Review of an antibody Fv against a Microbacterium DUF3263 domain-containing protein

The starting design was a 237-residue Fv that sat across several helices and a loop of the target, a DUF3263 domain-containing protein from Microbacterium.

Target sequence: MPAPTVQQLLDFEAAHADGLGDIEGEIRRMLGIPPARYFQLLMRAAATMEGQAHDAITAHRILRQIATSRATAAPSPGRAGPRGARS

Starting design: VH: QVQLVQSGGEVKKPGASVKVSCKASGYNYIHLVISWVRQAPGQGLEWMGWIRLSNGKTKYAQKVQGRVSMTIDTHTSTANMELRSLRSDDTAVYYCAKSWLSLGVTRVYGGMDVWGQGTTVTVSS VL: DVVMTQSPLSLPVTLGQPASISCRSSQSLVNSKGNNVLSWFQQRPGQSPRRLIYKASHRYSGVPDRFSGSGSGTDFTLKISRVEAEDVGVYYCMQLLQEPVTFGGGTKVEIK

The two are predicted to dock like this:
């Protein structure tokens, strides 16, 4: 099966924003990839100009969540930035 | 697919603490939440709280607030639930269950679609 | 808190006959997208709960089609069209629309 496009990845994430149901099964069925691969591809897609041109709202949501996850997972370095406040 | 394997059963005295582990085979997913649900003998299911794997954020049920701590170890893909100041009515089977959390949402909407095998905790003097 | 009320508490059924389980919520379970955030679980004797139904009416993969869910808002039903011996156990409804997560009290299905 061909790899999912940037558009397909973002459309899937947007359509399943409520997280209800067998999402991992749908990733395998609809996108033809393992869920772990979906995470890798989705993060890349959100960072591309192509992805942001296709669906800026979803892309920015993903990028915001990634930034929040990195800030929380690391020891707090005493930073003054506005990161993570809006997630 | 994804499996959740829990630590073995434990017998504790009142006032002690217990830590139950839940290892998620083959995953480190930003989309995942681990919920903890317990079931006293002959009783129904009671939600205890959850932890988001992506950021370690937790939410605890009011009944156990102040006595419970939920943590993750992303290196070993293991969620842990510690319950302190145990009482006899904490005797139960403790389950972990996973939910999907879509990126960018602030609320857990996903169902508990995979459950661990359960860990029996008996609190007796 | 959203209170989930199941009936009946105990449901003896003759093998091969239908079973019907009711779940009512104290508040509407419809989210902003119009979906009913209501799930059903089966717990066989001595086992952990397992998924059956999400969004009130959608079967998870691998769930036999003799299981069906229906209802909307505050009133939901799980049906088993023809009960088999392996269907013995306790069935729970659960809502995830509001925290805390709450479960129905369970309905014990047994073969008489």
């Amino acid at each position: 099966m061909p790899a999912p496009t940037v558009q397909q990845l973002l459309d899937f994430e947007a359509a399943h924003a409520d997280g209800l149901g067998d999402i991992e099964g749908e990733i395998r069925r609809m996108l033809g990839i393992p869920p772990a691969r979906y995470f890798q591809l989705l993060m890349r897609a959100a960072a591309t100009m192509e992805g942001q041109a296709h669906d800026a709202i979803t892309a920015h949501r993903i990028l915001r969540q990634i930034a929040t996850s990195r800030a929380t997972a690391a020891p707090s370095p005493g930073r003054a930035g506005p990161r993570g406040a809006r997630s | 697919q994804v499996q959740l394997v829990q630590s073995g059963g434990e017998v504790k005295k009142p006032g002690a603490s217990v830590k139950v582990s839940c290892k998620a085979s083959g995953y480190n997913y930003i989309h995942l939440v681990i919920s903890w649900v317990r079931q006293a003998p002959g009783q129904g299911l009671e939600w205890m709280g959850w932890i988001r794997l992506s950021n370690g954020k937790t939410k605890y049920a009011q009944k156990v607030q102040g006595r419970v701590s939920m943590t993750i170890d992303t290196h070993t893909s293991t969620a842990n639930m510690e319950l302190r100041s145990l009482r006899s009515d904490d005797t139960a089977v403790y389950y972990c269950a996973k939910s999907w959390l879509s990126l960018g949402v602030t609320r857990v909407y996903g169902g508990m679609d995979v459950w661990g095998q359960g860990t029996t905790v008996t609190v007796s003097s | 808190d959203v209170v989930m009320t199941q009936s009946p508490l105990s449901l003896p059924v003759t093998l091969g006959q239908p079973a019907s389980i009711s779940c009512r919520s104290s508040q509407s379970l419809v989210n902003s997208k119009g979906n009913n955030v209501l799930s059903w679980f089966q717990q066989r004797p001595g086992q952990s709960p397992r998924r059956l139904i999400y969004k009130a009416s959608h079967r998870y993969s691998g769930v036999p089609d003799r299981f069906s869910g229906s209802g909307s808002g505050t009133d939901f039903t799980l049906k088993i069209s023809r009960v088999e011996a392996e269907d013995v156990g306790v069935y729970y409804c659960m809502q995830l629309l509001q925290e805390p997560v709450t479960f129905g009290g369970g309905t014990k299905v047994e073969i008489k």

All structures and binding effects here were computational estimates, and none was tested by experiment. Binder residues are marked VH or VL and numbered sequentially along each chain, and unmarked residues belong to the target.

CDR-H3 lay at the centre. VH Trp100 rested against Ile23, Glu24, Ile27, Tyr38 and Phe39, and VH Lys98 formed a salt bridge with Glu24, although VH Asp113 brought a like charge near Asp22 and Glu24. VH Leu103 met Ile62 and Gln65. CDR-H1 covered Ala36 and Phe39, CDR-H2 reached the region from Gln65 to Thr72, and VH Tyr109 joined VL along the loop from Asp18 to Asp22.

1. The model suggested that mutating VH Lys98 to Phe and VH Tyr109 to Asn left affinity lower than before. The lysine had paired with Glu24, while the tyrosine had lain against Asp18 and Leu20. No reliable pose emerged for the variant. Phenylalanine cannot form a salt bridge, so an uncompensated Glu24 was one plausible cost.

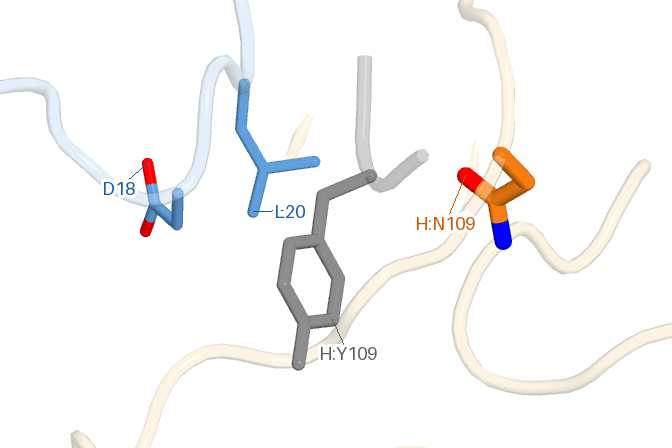
VH Tyr109 to Asn is overlaid on the earlier pose beside Asp18 and Leu20, with the old side chain gray, the new one orange and target residues blue. Each close-up shows one of several predicted models, with close polar atoms joined by dashes; the description keeps to bonds found in a majority of the models.

2. A variant with VH Tyr29 to Trp and VH His31 to Phe was built from the running best and was predicted to be the weaker binder. VH Tyr29 had covered Ala36 and Phe39, and VH His31 had touched Phe39 while hydrogen-bonding to Glu13. The new pose was uncertain, but phenylalanine offers the carboxylate no donor, which may have mattered.

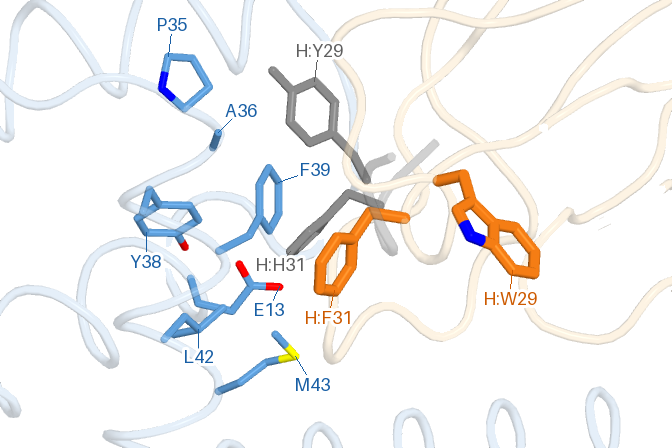
VH His31 to Phe and VH Tyr29 to Trp are shown with Glu13, Ala36, Tyr38 and Phe39.

3. Relative to the running best, VH Ile30 to Asn with VH Trp100 to Met made the predicted interaction weaker. The isoleucine had only grazed Gln65, Ile66 and Ser69, whereas the tryptophan had spanned the largely nonpolar patch around Ile23, Ile27 and Tyr38. The variant could not be placed with confidence. A flexible methionine may have been a poor substitute for a broad ring.

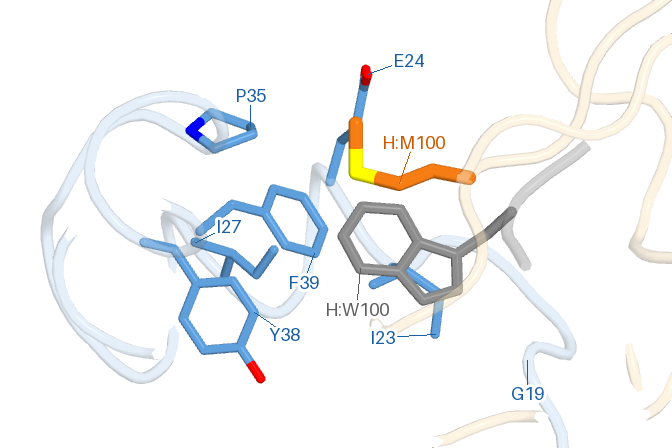
VH Trp100 to Met is shown among Ile23, Glu24, Ile27, Tyr38 and Phe39.

4. After VH Leu103 to Asp and VH Gly110 to Tyr, computed affinity was greatly reduced, and no dependable pose remained. The leucine had lain on Ile62 and Gln65, its backbone bonded to Glu13, and the glycine had skimmed Gly19 and Leu20. A carboxylate between a hydrophobic side chain and an acid was a likely penalty, though the added tyrosine could also have crowded the loop.

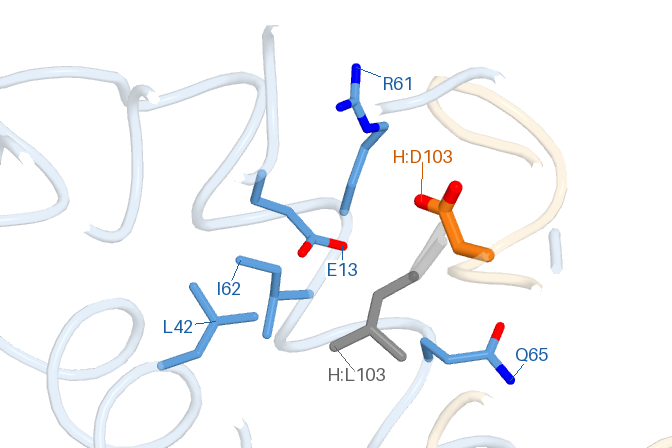
VH Leu103 to Asp is overlaid on the earlier pose near Glu13, Leu42, Ile62 and Gln65.

5. With VH Asn28 to His and VH Tyr109 to Asp in place, the modelled target was engaged worse than by the running best. The asparagine had been marginal, just brushing Phe39. The variant's placement was unresolved, but an aspartate where the tyrosine had met Asp18 and Leu20 could have been repelled by that acidic loop.

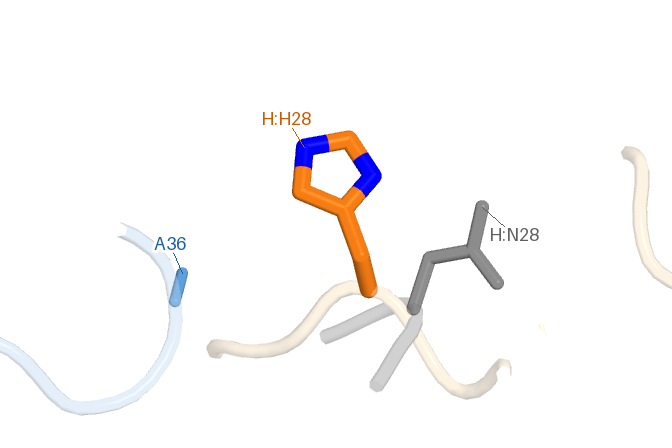
VH Asn28 to His is shown near Ala36.

6. Here VH Ser102 to Leu and VH Tyr109 to Phe lowered predicted binding and left the pose in doubt. The serine had sat against Ala17 and hydrogen-bonded to the backbone of His16. Phenylalanine preserved the ring that had met Asp18 and Leu20, so the loss of a small polar group next to the target backbone seemed the likelier cause.

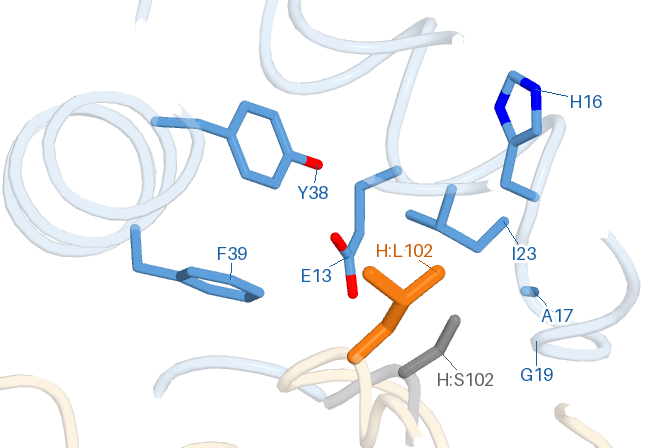
VH Ser102 to Leu is shown with Glu13, His16, Ala17 and Tyr38.

7. The model suggested that VH Trp100 to Tyr with VH Gly110 to Pro left affinity about where it was. In a shifted pose, the tyrosine retained Glu24 and Phe39 but no longer reached Ile23, Ile27 or Tyr38. The proline lost the glycine's faint touch on Gly19 and Leu20, while VL Tyr54 picked up Asp22. A smaller aromatic ring thus appeared tolerable, but the starting design remained the running best.

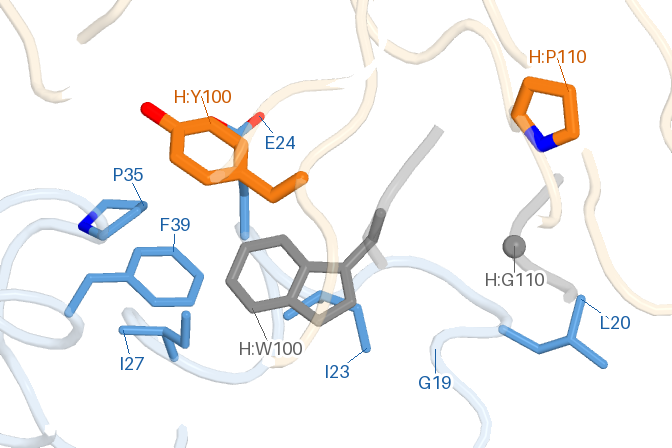
VH Trp100 to Tyr and VH Gly110 to Pro are shown with Leu20, Ile23, Glu24, Ile27 and Phe39.

8. The variant carrying VH Ser102 to Tyr and VL Tyr54 to Asn was predicted to be a much weaker binder than the running best. It had no trustworthy pose. A bulky ring probably fitted badly where the serine had approached His16 and Ala17, and the VL mutation removed a framework ring that had lain over Gly21. Either could have contributed.

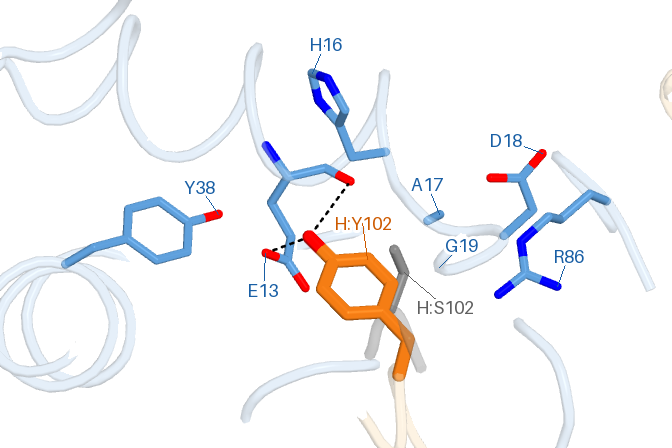
VH Ser102 to Tyr is shown near Glu13, His16, Ala17 and Asp18.

9. Relative to the running best, VH His31 to Val and VH Trp100 to Ile weakened the computed interaction. The model did not settle on a binding mode. Valine could not reproduce the histidine's hydrogen bond to Glu13, and isoleucine was probably too compact to cover the tryptophan's patch from Ile23 to Phe39.

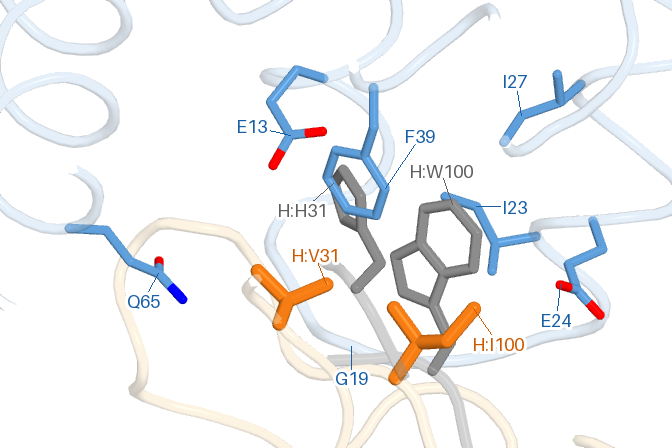
VH Trp100 to Ile and VH His31 to Val are shown with Glu13, Ile23, Ile27 and Phe39.

10. Predicted affinity after VH Leu103 to Ile and VH Tyr109 to Arg was essentially unchanged. The isoleucine kept the leucine's contacts with Glu13, Ile62 and Gln65, and added Phe39 and a backbone hydrogen bond to Arg61. The arginine only skirted Asp18, Gly19 and Leu20, without forming a salt bridge. A gain and a loss may have cancelled, or the tyrosine's packing may have been dispensable. Neither mutation was carried forward.

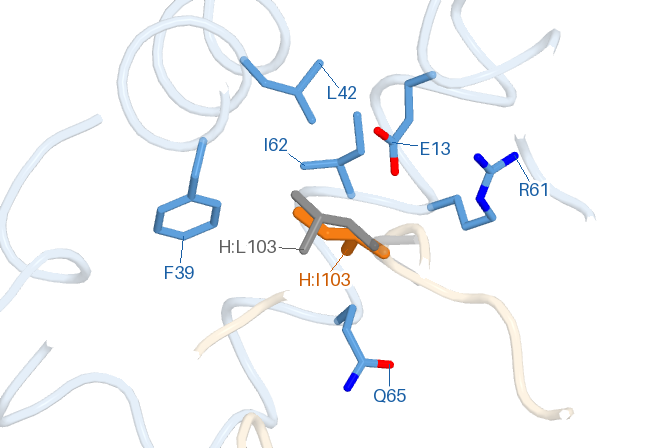
VH Leu103 to Ile is shown with Glu13, Phe39, Arg61, Ile62 and Gln65.

11. With VH Tyr109 to Val and VH Gly111 to Tyr in place, the target was expected to be engaged worse than by the running best. This pair shortened the side chain facing Asp18 and Leu20 and put a ring where glycine had made no consistent contact. The added bulk may have disturbed CDR-H3, but the pose was too uncertain to tell.

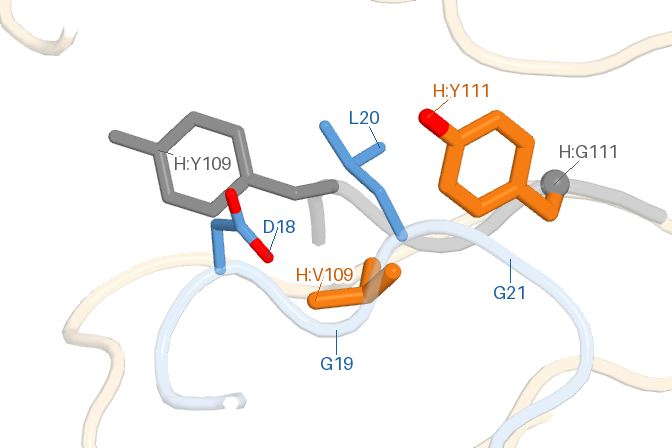
VH Tyr109 to Val and VH Gly111 to Tyr are overlaid on the earlier pose beside Asp18, Gly19, Leu20 and Gly21.

12. Here VH Arg52 to Lys and VH Asn55 to Asp raised predicted binding, and the variant became the running best. Neither residue at VH position 52 held a lasting contact. The aspartate gave up the asparagine's packing on Thr72 and came only loosely near Gln65 and Arg83. The Fv shifted, so that Phe39 met VH Leu103 instead of VH His31 and VH Trp100. The mutated residues' own contacts did not explain the gain.

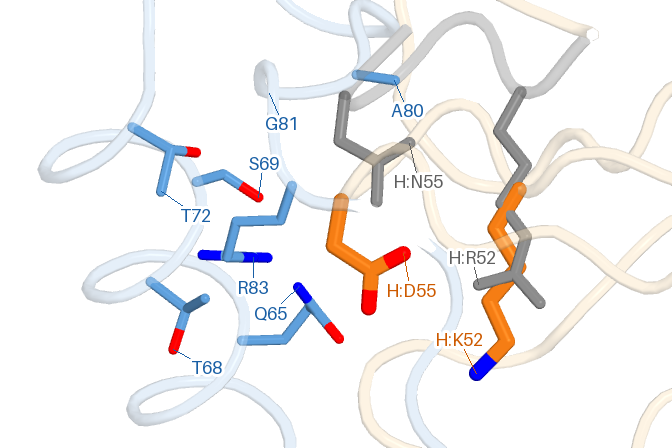
VH Asn55 to Asp and VH Arg52 to Lys are shown with Gln65, Ser69, Thr72 and Arg83.

13. The model suggested that VH His31 to Gln with VH Ser54 to Leu left affinity higher than before, and both were kept. The glutamine traded the histidine's bond to Glu13 for packing on Tyr38 and Phe39. The serine had touched Gln65 and bonded to Ser69 through its backbone, whereas the leucine lay against Phe39 and Ser69. Better burial of Phe39 from both loops was a plausible reason. The pose also moved: VH Asp55 reached Ser69, VH Ser102 bonded to the Ala17 backbone, and the VH Leu103 backbone exchanged Arg61 for Gln65. VH Val105 lost Arg61, and VL Val37 lost Leu20.

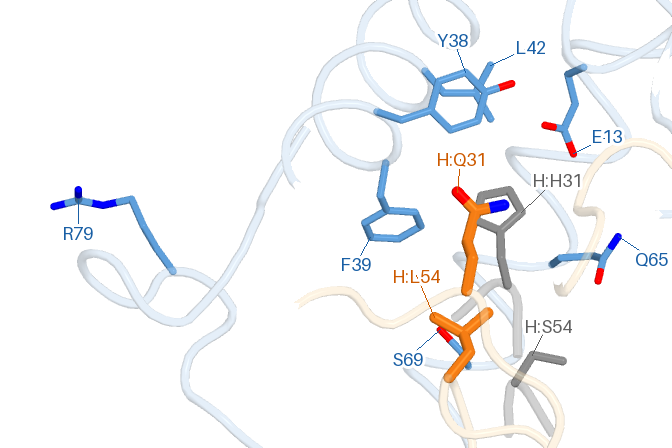
VH Ser54 to Leu and VH His31 to Gln are shown with Glu13, Tyr38, Phe39, Gln65 and Ser69.

14. A variant with VH Leu54 to Val and VH Gly111 to Tyr was built from the running best and was computed to be by far the weaker binder. The shorter valine met Gln65 in place of Phe39 and Ser69. The tyrosine pressed on Leu20 and Gly21, where glycine had scarcely reached Leu20, and VL Tyr60 gained Asp22. However, VH Asp55 left Ser69, and backbone bonds from VH Leu103 to Gln65 and VH Gly104 to Glu13 disappeared. Extra contact at the loop apparently could not offset these losses on the helices.

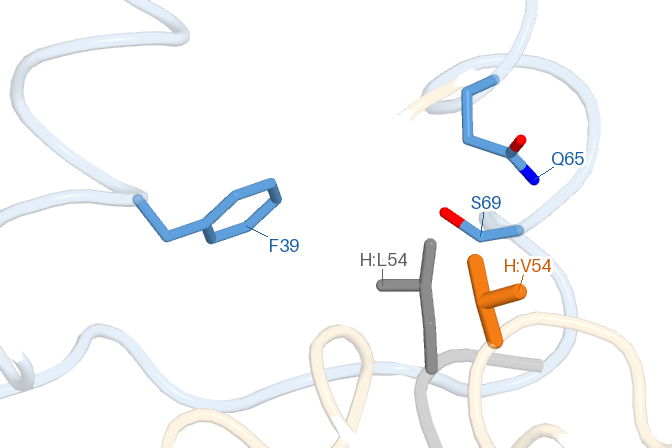
VH Leu54 to Val is shown with Phe39, Gln65 and Ser69.

15. Relative to the running best, VH Gly104 to Val and VH Val105 to Ala made the predicted interaction stronger, and both were carried forward. The glycine had offered only backbone hydrogen bonds to Glu13 and Arg61. Its replacement nestled among Glu13, Ala17, Thr58, Arg61 and Ile62. The alanine relinquished a backbone bond to Gln65 and most of the contact with Ala17. VH Leu103 also lost its bond to Gln65, while VH Gln31 gained one to Glu13. Filling the space between helices probably outweighed the lost bonds, perhaps with the smaller neighbour making room.

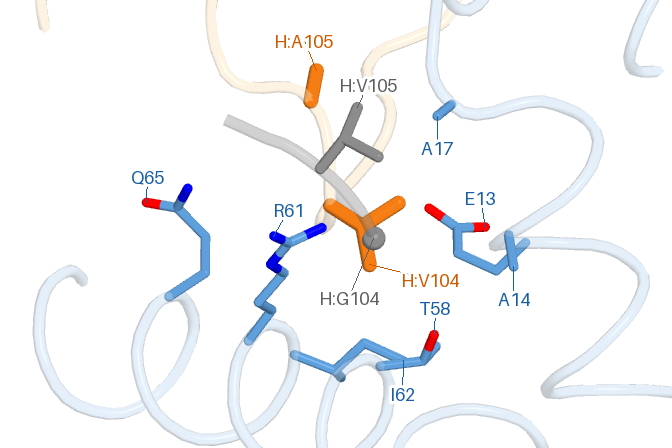
VH Gly104 to Val and VH Val105 to Ala are shown with Glu13, Ala17, Thr58, Arg61 and Ile62.

16. After VH Trp100 to Gln and VH Leu103 to His, modelled affinity was sharply reduced, and no credible pose was found. The tryptophan had covered Gly19, Ile23, Glu24, Ile27 and Tyr38, and the leucine had lain between Phe39 and Ile62. Polar side chains would have been costly to bury at either site.

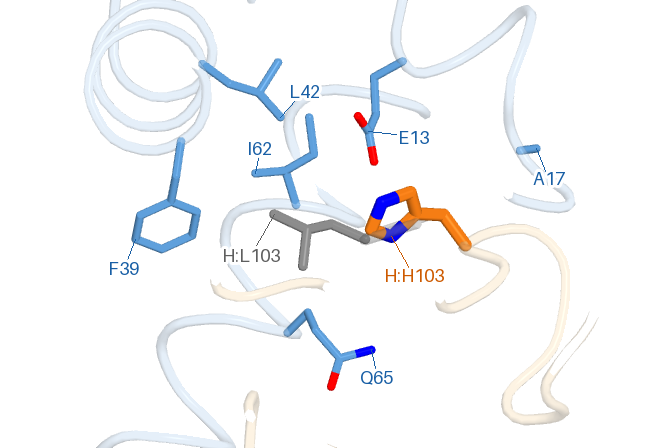
VH Leu103 to His is overlaid on the earlier pose near Glu13, Phe39, Leu42 and Ile62.

17. With VH Gln31 to Arg and VH Gly111 to Ile in place, predicted engagement was worse than for the running best. The arginine turned the hydrogen bond with Glu13 into a salt bridge and kept Phe39, but lost Tyr38. The isoleucine made firmer contact with Leu20. As the pose shifted, VH Tyr27 gained Ala36, VL Val37 gained Leu20 and VL Tyr54 gained Asp22, while VH Tyr29 lost Glu24, VH Asp55 lost Ser69 and VH Trp100 lost Gly19. The larger side chains may have displaced the Fv from a better fit.

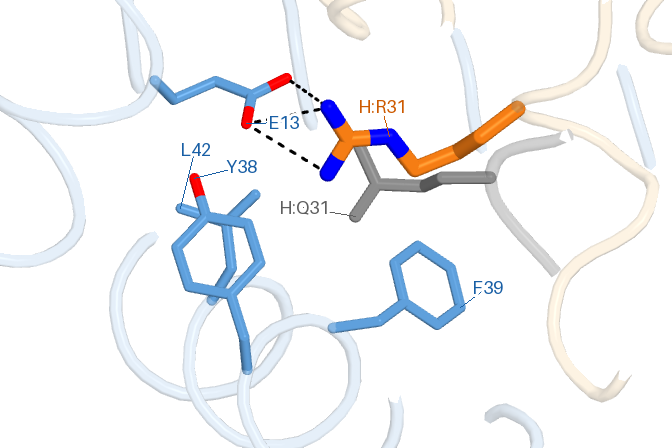
VH Gln31 to Arg is shown with Glu13, Tyr38, Phe39 and Leu42.

The best design overall was variant 15, which had a confidently modelled interface and was predicted to bind far better than the start. It carried VH His31 to Gln, VH Arg52 to Lys, VH Ser54 to Leu, VH Asn55 to Asp, VH Gly104 to Val and VH Val105 to Ala.

Final design: VH: QVQLVQSGGEVKKPGASVKVSCKASGYNYIQLVISWVRQAPGQGLEWMGWIKLLDGKTKYAQKVQGRVSMTIDTHTSTANMELRSLRSDDTAVYYCAKSWLSLVATRVYGGMDVWGQGTTVTVSS VL: DVVMTQSPLSLPVTLGQPASISCRSSQSLVNSKGNNVLSWFQQRPGQSPRRLIYKASHRYSGVPDRFSGSGSGTDFTLKISRVEAEDVGVYYCMQLLQEPVTFGGGTKVEIK

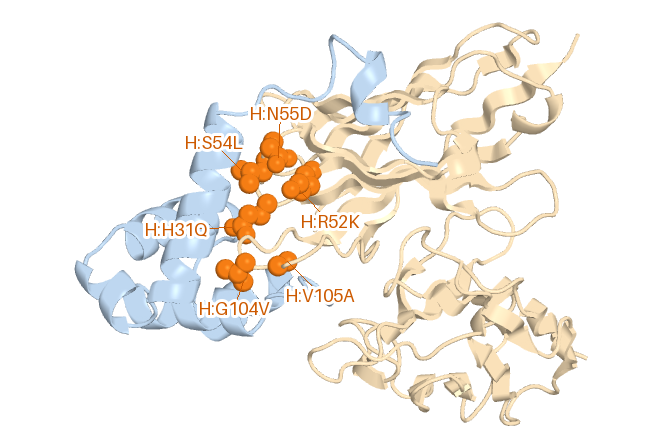
The whole final complex is shown with the target pale blue, the binder pale orange and the side chains that differ from the start as orange spheres.

Because mutations always came in pairs, preferences at single positions remained inferences. The predictions favored hydrophobic coverage of the target's helices: an aromatic ring at VH position 100 by Ile23, Ile27 and Tyr38, leucine or isoleucine at VH position 103 between Phe39 and Ile62, and valine at VH position 104 by Ala17, Thr58 and Ile62. Phe39 was further enclosed by VH Ile30, VH Gln31 and VH Leu54.

Polar partners completed the favored interface. Glu13 accepted hydrogen bonds from the neutral VH Gln31, the small VH Ser102 and the VH Leu103 backbone. VH Lys98 paired with Glu24 and VL Lys55 with Asp18, while VH Tyr109, VL Tyr54 and VL Tyr60 lined the loop from Asp18 to Asp22.

The predictions argued against non-aromatic residues at VH position 100, polar ones at 103, purely nonpolar ones at 31, bulk at 102 or 111, and an acid at 109. They favored snug packing around Phe39 and Ile62, with Glu13 and Glu24 kept paired, over added bulk against Leu20.